# Mutating a minibinder against an Enterococcus thioredoxin family protein

The target is a thioredoxin family protein from Enterococcus.

Target sequence: MVKLHQIEAIGHFIEAHEFAFIYVSQPDCSVCHSVLPKLKELLKSYPDIALGEVDGAEVPQVTAAYQVFSAPTLLLFINGKEYIREGRFVQFQKLTFDLDRLYTFGKENVEG

Starting binder: SDLYSDAELRRAVRRAKRAARRLVREDGARLGVAGDPARPRDLEIALMRIYLRRRLKNPDAPELKRRVERFIAEEMN

This is the structural model for those sequences.
């Protein structure tokens, strides 16, 4: 996991990884404390997904640049474009389904 | 010498495109790409890159990446 301290670092991170996952938090966000560990555990199944953490108070520009109006906000980018967005009440079943569809794409399924 | 002929790579790119179009057709509305014609094309290209990186030997080799990108551009043009 990488901490991103500037708006430009967010853009560079998104462009540097085929799969970039952005987690945006805020200070005093109690939901954030329970969501981040669950997200980290989920992403262990997807080792090629890079995880970046953004503190919305440290990087207030994230609100306008990425339309982030609540905490936590979870975003998946593929080749620099956003395809998954989950808000404060994260639907982990839906998130897992979408991640599986995108992440496993192209893997050869050979029955032995 | 190269691991793949141009004909082999073009066939792999066509297979990648068919698979990517299927996913975009099946999942595009849920992923928010249905309203802007550029977004399903962008997702299709992204998925083709993922597919080929996973199927080709030495996918990060710069010469192979250049050839793959050229053939993707041809196929999508």
């Amino acid at each position: 996991m990488v901490k991103l301290h500037q708006i430009e670092a967010i853009g560079h991170f998104i462009e540097a990884h085929e799969f970039a996952f952005i987690y945006v938090s805020q200070p005093d966000c109690s939901v954030c404390h329970s969501v981040l560990p669950k997200l980290k555990e989920l992403l262990k199944s997807y080792p090629d997904i890079a995880l970046g953490e953004v503190d919305g108070a440290e990087v207030p520009q994230v609100t306008a640049a990425y339309q982030v109006f609540s905490a936590p906000t979870l975003l998946l980018f593929i080749n620099g474009k956003e395809y998954i967005r989950e808000g404060r009440f994260v639907q982990f079943q839906k998130l897992t389904f979408d991640l599986d569809r995108l992440y496993t794409f192209g893997k050869e399924n050979v029955e032995g | 010498s190269d691991l793949y002929s141009d004909a082999e790579l073009r066939r792999a790119v066509r297979r990648a495109k068919r698979a990517a179009r299927r996913l975009v057709r099946e999942d595009g509305a849920r992923l928010g790409v249905a309203g802007d014609p550029a977004r399903p094309r962008d997702l299709e290209i992204a998925l083709m890159r993922i597919y080929l990186r996973r199927r080709l030997k030495n996918p990060d080799a710069p010469e192979l990446k250049r050839r793959v990108e050229r053939f993707i551009a041809e196929e999508m043009n």

All structures and outcomes described here are computed predictions, and none has been verified by experiment.

## The surface around target Arg101 and Phe105

Do the binder mutations p.Ala16Leu, p.Glu26Thr and p.Arg54Lys together weaken binding?

Prediction: No, binding looks unaffected. Binder Leu16 settles against target Phe105, while Thr26 gives up a salt bridge to target Arg101. Lys54 trades hydrogen bonds to the target backbone at Tyr103 and Phe105 for a salt bridge to target Asp48. Gains and losses may cancel. The starting binder remains the parent sequence, the best design so far and the basis for the next mutant.

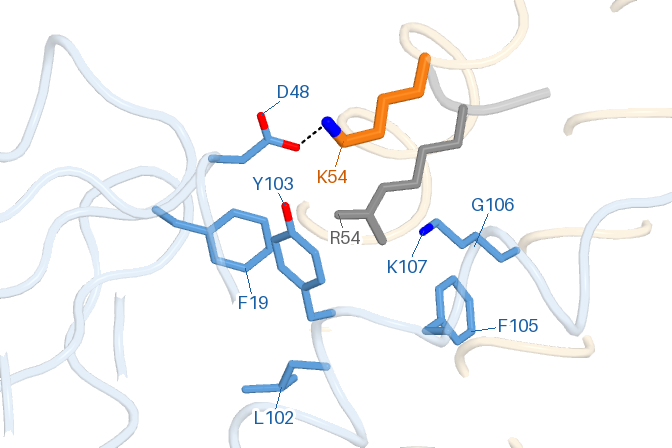
Binder p.Arg54Lys, old side chain in gray and new in orange, with target residues including Asp48, Tyr103 and Phe105 in blue. Dashes in these pictures mark polar contacts in a single prediction; only those that persist from model to model count as bonds in the text.

How do p.Asp27Tyr, p.Arg30Asp and p.Arg55Tyr rate as a change to binding?

Prediction: Very harmful, most likely. In the parent sequence, Asp27 and Arg30 form salt bridges with target Arg101 and Asp98, and Arg55 hydrogen-bonds to the backbone of target Gly106. The mutant cannot be placed reliably, so its contacts are unknown. Losing those pairings and putting an acid near target Asp98 could both hurt.

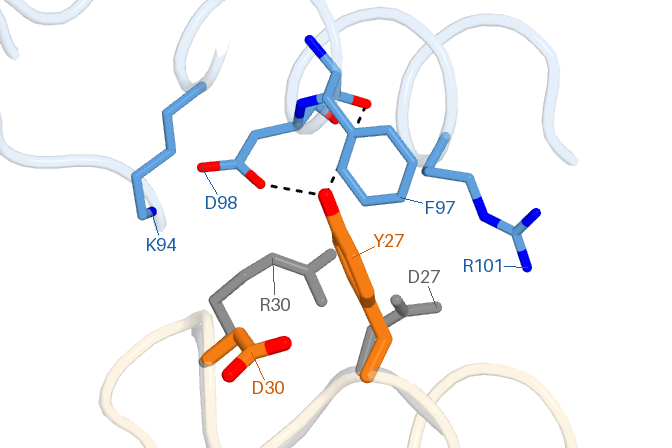
Binder p.Arg30Asp and p.Asp27Tyr, with target Lys94, Phe97, Asp98 and Arg101.

What do p.Asp42Thr, p.Tyr51Arg and p.Arg55Lys do to the strength of the complex?

Prediction: They weaken it greatly, and no dependable bound structure emerges. The parent's Tyr51 lies against target Phe105 and Gly106, where a flexible, charged arginine may be a poor substitute for a ring. The mutant also replaces backbone-binding Arg55 and the lightly engaged Asp42, so the cause stays open.

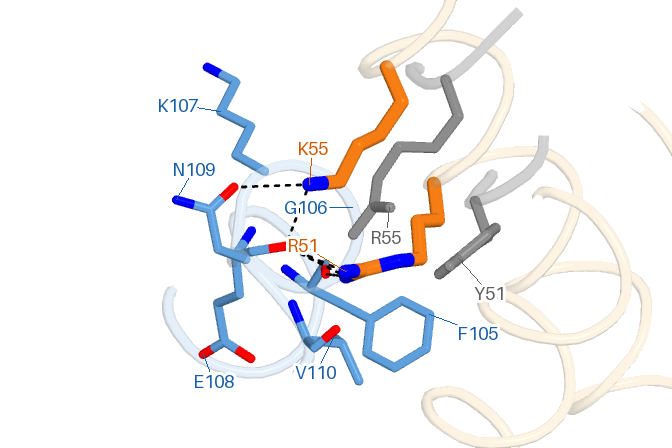
Binder p.Tyr51Arg and p.Arg55Lys, with the target stretch from Phe105 to Val110.

## The target's Lys81–Tyr83 strand and its surroundings

Do p.Leu31Gln, p.Arg39Lys and p.Arg53Glu weaken binding?

Prediction: Yes, severely. The parent's Leu31 rests on target Asp98 and Leu102, Arg39 hydrogen-bonds to the backbone of target Glu82, and Arg53 pairs with target Glu18. Making position 31 polar and reversing the charge at 53 are both plausible causes, but the mutant's position is too uncertain to tell.

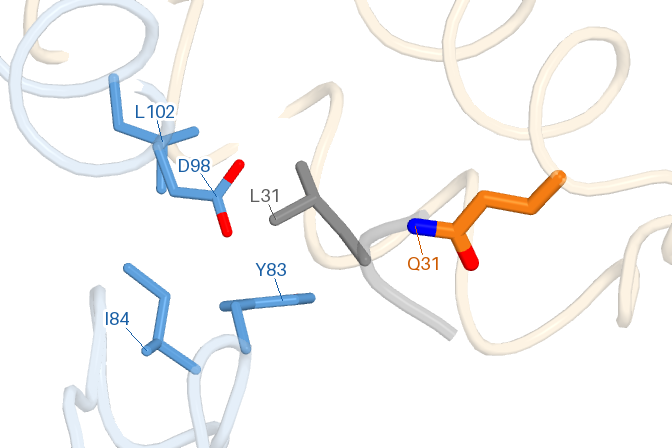
Binder p.Leu31Gln, overlaid on the parent's pose, with target Tyr83, Ile84, Asp98 and Leu102.

How does p.Ala46Asp rate as a change to binding?

Prediction: Beneficial, most likely. Alanine, on the binder's second helix, simply rests against target Asn79. Aspartate forms a salt bridge with target Lys81, hydrogen-bonds to target Asn79 and Tyr83, and sits against that tyrosine. A carboxylate seems well matched to this cluster of hydrogen-bond donors and positive charge. The mutation joins the parent sequence.

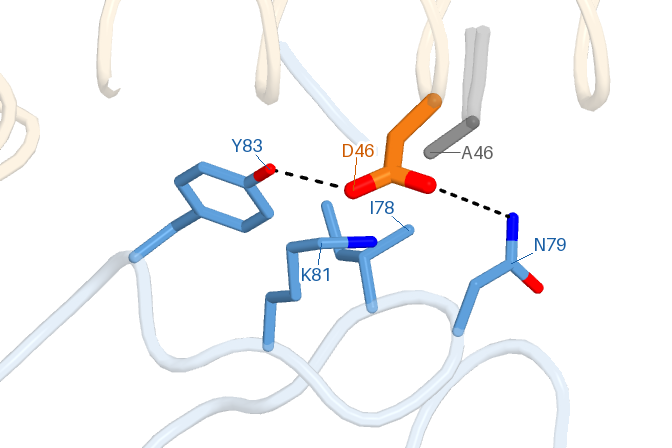
Binder p.Ala46Asp, with target Ile78, Asn79, Lys81 and Tyr83.

What do p.Arg39Tyr and p.Asp42Val do to the strength of the complex?

Prediction: They weaken it sharply. Binder Tyr39 loses the hydrogen bond to the backbone of target Glu82 and finds no lasting replacement. Val42 only grazes target Lys81 and lacks Asp42's backbone hydrogen bond to target Tyr83. Binder Leu43 loses its own bond to that tyrosine, suggesting a wider loosening along the strand.

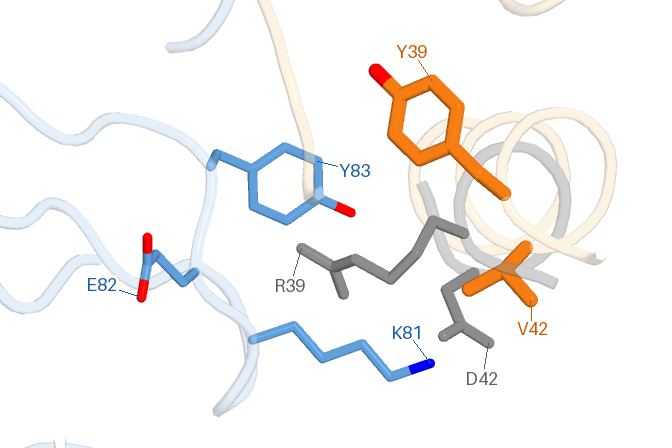
Binder p.Arg39Tyr and p.Asp42Val, with target Lys81, Glu82 and Tyr83.

## Hydrophobic contacts and their polar neighbors

Do p.Leu23Phe and p.Ile50Val weaken binding?

Prediction: No, they strengthen it. Where binder Leu23 reaches only target Phe105, the phenylalanine also meets target Arg101 and Leu102. Val50 lets go of target Ile78 but stays against target Glu18 and Phe19. The ring's broader coverage may explain the gain, though neither mutation is tested alone. Both enter the parent sequence.

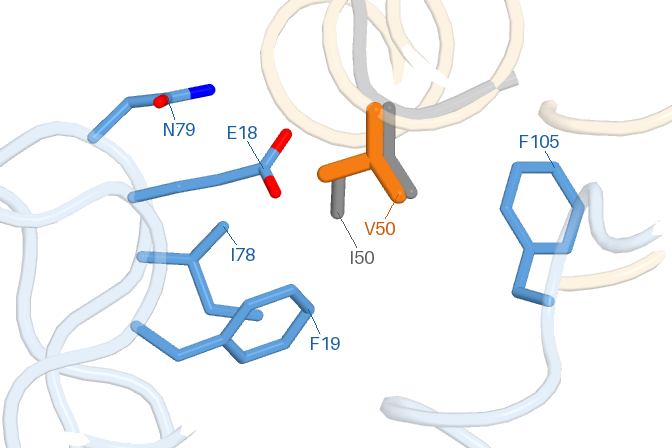
Binder p.Ile50Val, with target residues including Glu18, Phe19 and Ile78.

How does p.Arg49Lys rate as a change to binding?

Prediction: Neutral, most likely. Binder Arg49 sits near the similarly positive target Lys81, whereas lysine just brushes target Asn79. Any relief from repulsion appears too small to matter, and the parent sequence is unchanged.

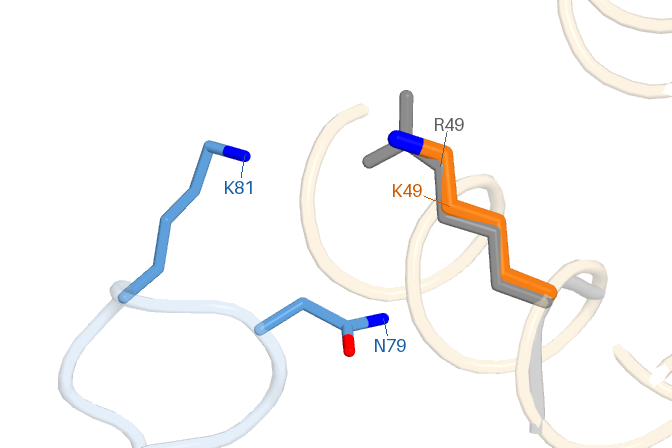
Binder p.Arg49Lys, with target Asn79 and Lys81.

What do p.Arg39Asn and p.Leu43Met do to the strength of the complex?

Prediction: They weaken it. Both parent residues lean on target Tyr83 and make hydrogen bonds to its strand, but neither replacement holds a consistent contact. Binder Asp42 also loses its hold on target Lys81 and Tyr83, so a poorer fit along the strand is again the likely cause.

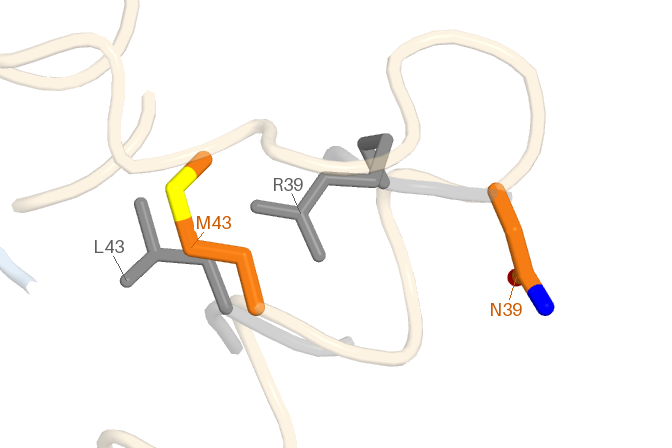
Binder p.Arg39Asn and p.Leu43Met, with the old binder overlaid on the new pose and no target residue near enough to draw.

Does p.Val50Ala weaken binding?

Prediction: Yes, by a lot. Binder Val50 fits against target Glu18 and Phe19, while alanine hardly reaches the first and loses the second. Binder Asp46 also drops its backbone hydrogen bond to target Asn79. With isoleucine and valine both workable here, the position seems to need more nonpolar bulk than a methyl group.

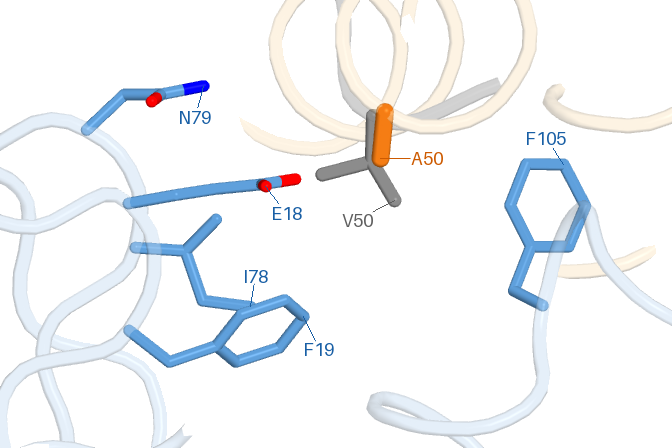
Binder p.Val50Ala, with target residues including Glu18, Phe19 and Asn79.

## Charged side chains facing target Asp98 and Lys81

How does p.Arg30Ser rate as a change to binding?

Prediction: Neutral, most likely. The binder loses a salt bridge to target Asp98 and contact with target Phe97. In exchange, serine hydrogen-bonds to Asp98, makes a backbone hydrogen bond to target Lys94, and removes a positive charge from beside target Arg101. The trade looks even, and the parent keeps Arg30.

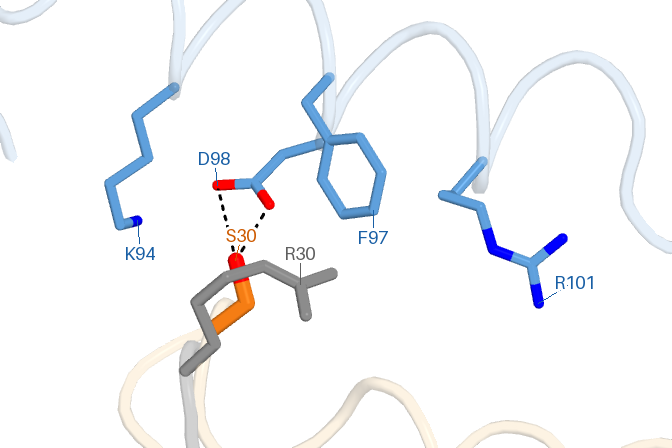
Binder p.Arg30Ser, with target Lys94, Phe97, Asp98 and Arg101.

What does p.Arg39Ala do to the strength of the complex?

Prediction: Nothing notable. Alanine gives up the hydrogen bond to the backbone of target Glu82 and the contact with target Tyr83, apparently at little cost. The earlier setbacks involving binder position 39 therefore probably stem from the accompanying mutations or the particular replacements, more than from losing arginine. The parent sequence stays as it is.

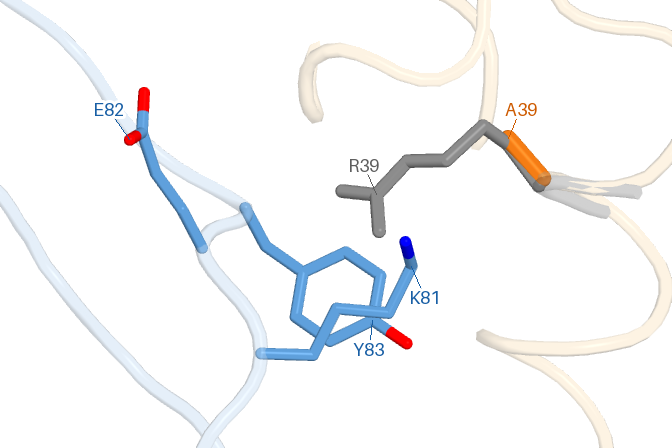
Binder p.Arg39Ala, with target Lys81, Glu82 and Tyr83.

Does p.Arg49Asn weaken binding?

Prediction: No, binding looks unaffected. Asparagine removes the positive charge near target Lys81 and only skims target Glu18 and Asn79. As with lysine, the result suggests that binder position 49 contributes little. The mutation is not kept.

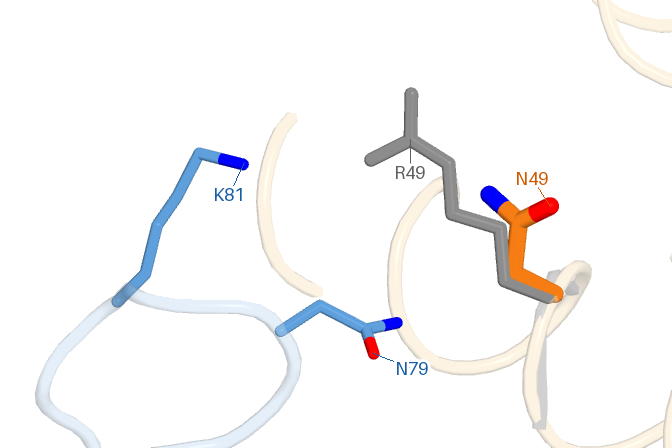
Binder p.Arg49Asn, with target Asn79 and Lys81.

How does p.Asp46Gln rate as a change to binding?

Prediction: Harmful, most likely. Glutamine hydrogen-bonds to target Asn79 and still lies against target Tyr83, but the salt bridge to target Lys81 and the hydrogen bond to the tyrosine are gone. Aspartate outperforms both alanine and glutamine, which points to the value of a short, negatively charged side chain here.

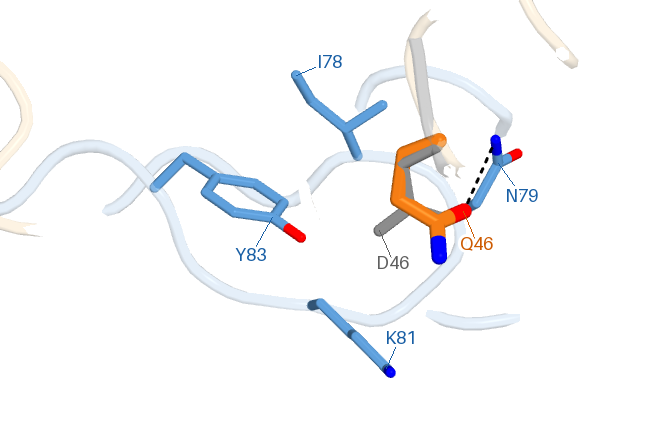
Binder p.Asp46Gln, with target Ile78, Asn79, Lys81 and Tyr83.

## The rings of target Tyr83 and Phe105

What do p.Ala20Leu and p.Leu43Ile do to the strength of the complex?

Prediction: They weaken it greatly. Binder Leu20, like the alanine before it, scarcely meets target Phe105. Ile43 still touches target Tyr83, but binder positions 42 and 43 lose their backbone hydrogen bonds to it. Extra bulk at 20 or beta-branching at 43 might shift the helices, and this mutant cannot separate the two.

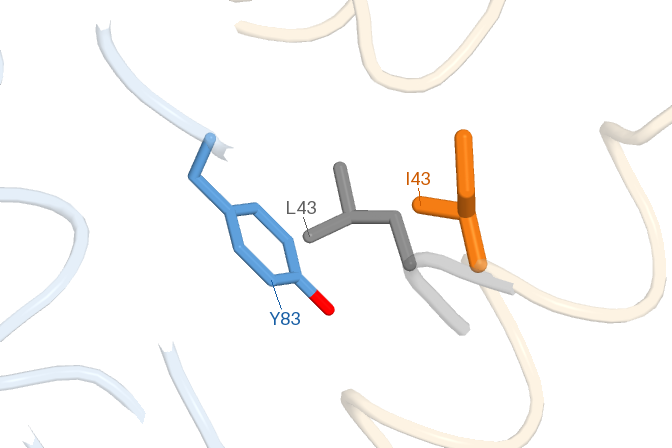
Binder p.Leu43Ile, with target Tyr83.

Do p.Ala19Arg, p.Pro40Val and p.Arg49Lys weaken binding?

Prediction: No, they strengthen it. The contacts do not show why. Binder Arg19 rests on target Phe105 as alanine does, position 40 has no persistent target contact either way, and p.Arg49Lys looks neutral alone. Arginine's longer chain or the removal of a proline from the second helix might help. All three mutations join the parent sequence.

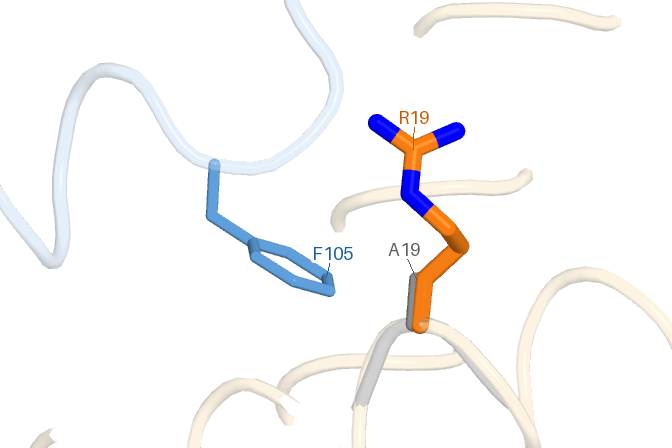
Binder p.Ala19Arg, with target Phe105.

How does p.Leu47Phe rate as a change to binding?

Prediction: Very harmful, most likely. Binder Leu47 contacts target Phe105, and phenylalanine adds target Tyr83 and Leu102. Meanwhile, binder Leu31 parts from target Asp98, and binder Arg39 from target Glu82 and Tyr83. The ring may crowd the interface, gaining neighbors at the expense of the overall fit. Leucine stays.

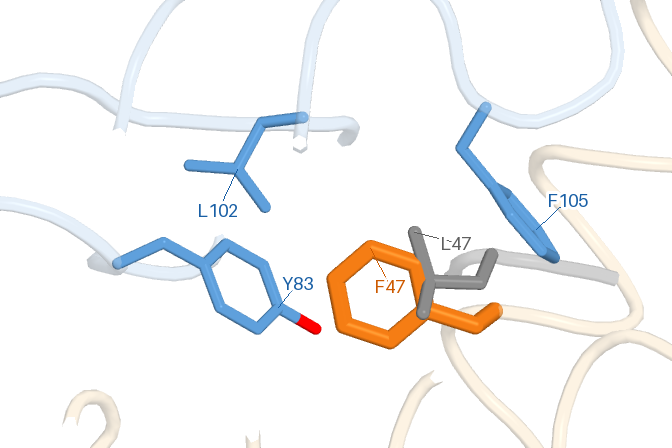
Binder p.Leu47Phe, with target Tyr83, Leu102 and Phe105.

## The whole interface

The best design carries p.Ala19Arg, p.Leu23Phe, p.Pro40Val, p.Ala46Asp, p.Arg49Lys and p.Ile50Val, and is predicted to bind far better than the starting binder.

Final sequence: SDLYSDAELRRAVRRAKRRARRFVREDGARLGVAGDPARVRDLEIDLMKVYLRRRLKNPDAPELKRRVERFIAEEMN

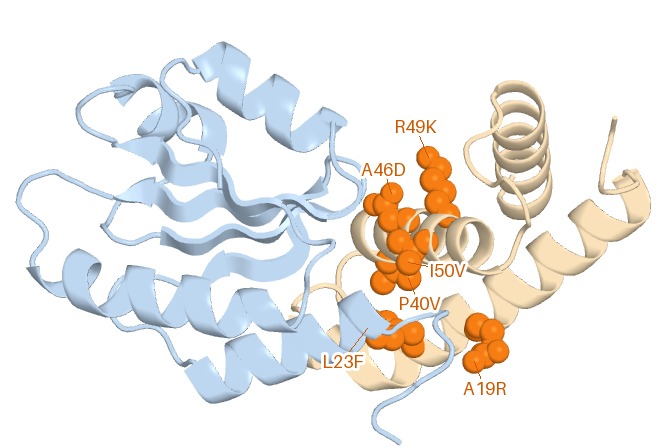
The final complex, with the target in pale blue, the binder in pale orange and side chains that differ from the start as orange spheres.

The predictions favor a binder that covers target Leu102, Phe105 and Phe19 with carefully sized hydrophobic side chains. Single mutations support leucine over phenylalanine at binder position 47 and valine over alanine at 50. Binder Phe23, Leu31 and Tyr51 complete this surface, though their support, like that for Arg19 and Val40, comes only from combined mutations.

Along the target's Lys81–Tyr83 strand, the clearest preference is for binder Asp46, which engages both the lysine and the tyrosine. Keeping binder Asp42 and Leu43 also looks favorable, since mutants that lose their backbone hydrogen bonds fare worse. Binder Asp27, Arg53 and Arg55 supply polar partners for target Arg101, Glu18 and Gly106, but their individual worth is untested.

There is more freedom at binder positions 30, 39 and 49, each of which can give up arginine at little predicted cost. The changes to avoid are enlarging 47, shrinking 50 to alanine, removing the charge at 46 and, less certainly, placing acids opposite target Asp98 or Glu18.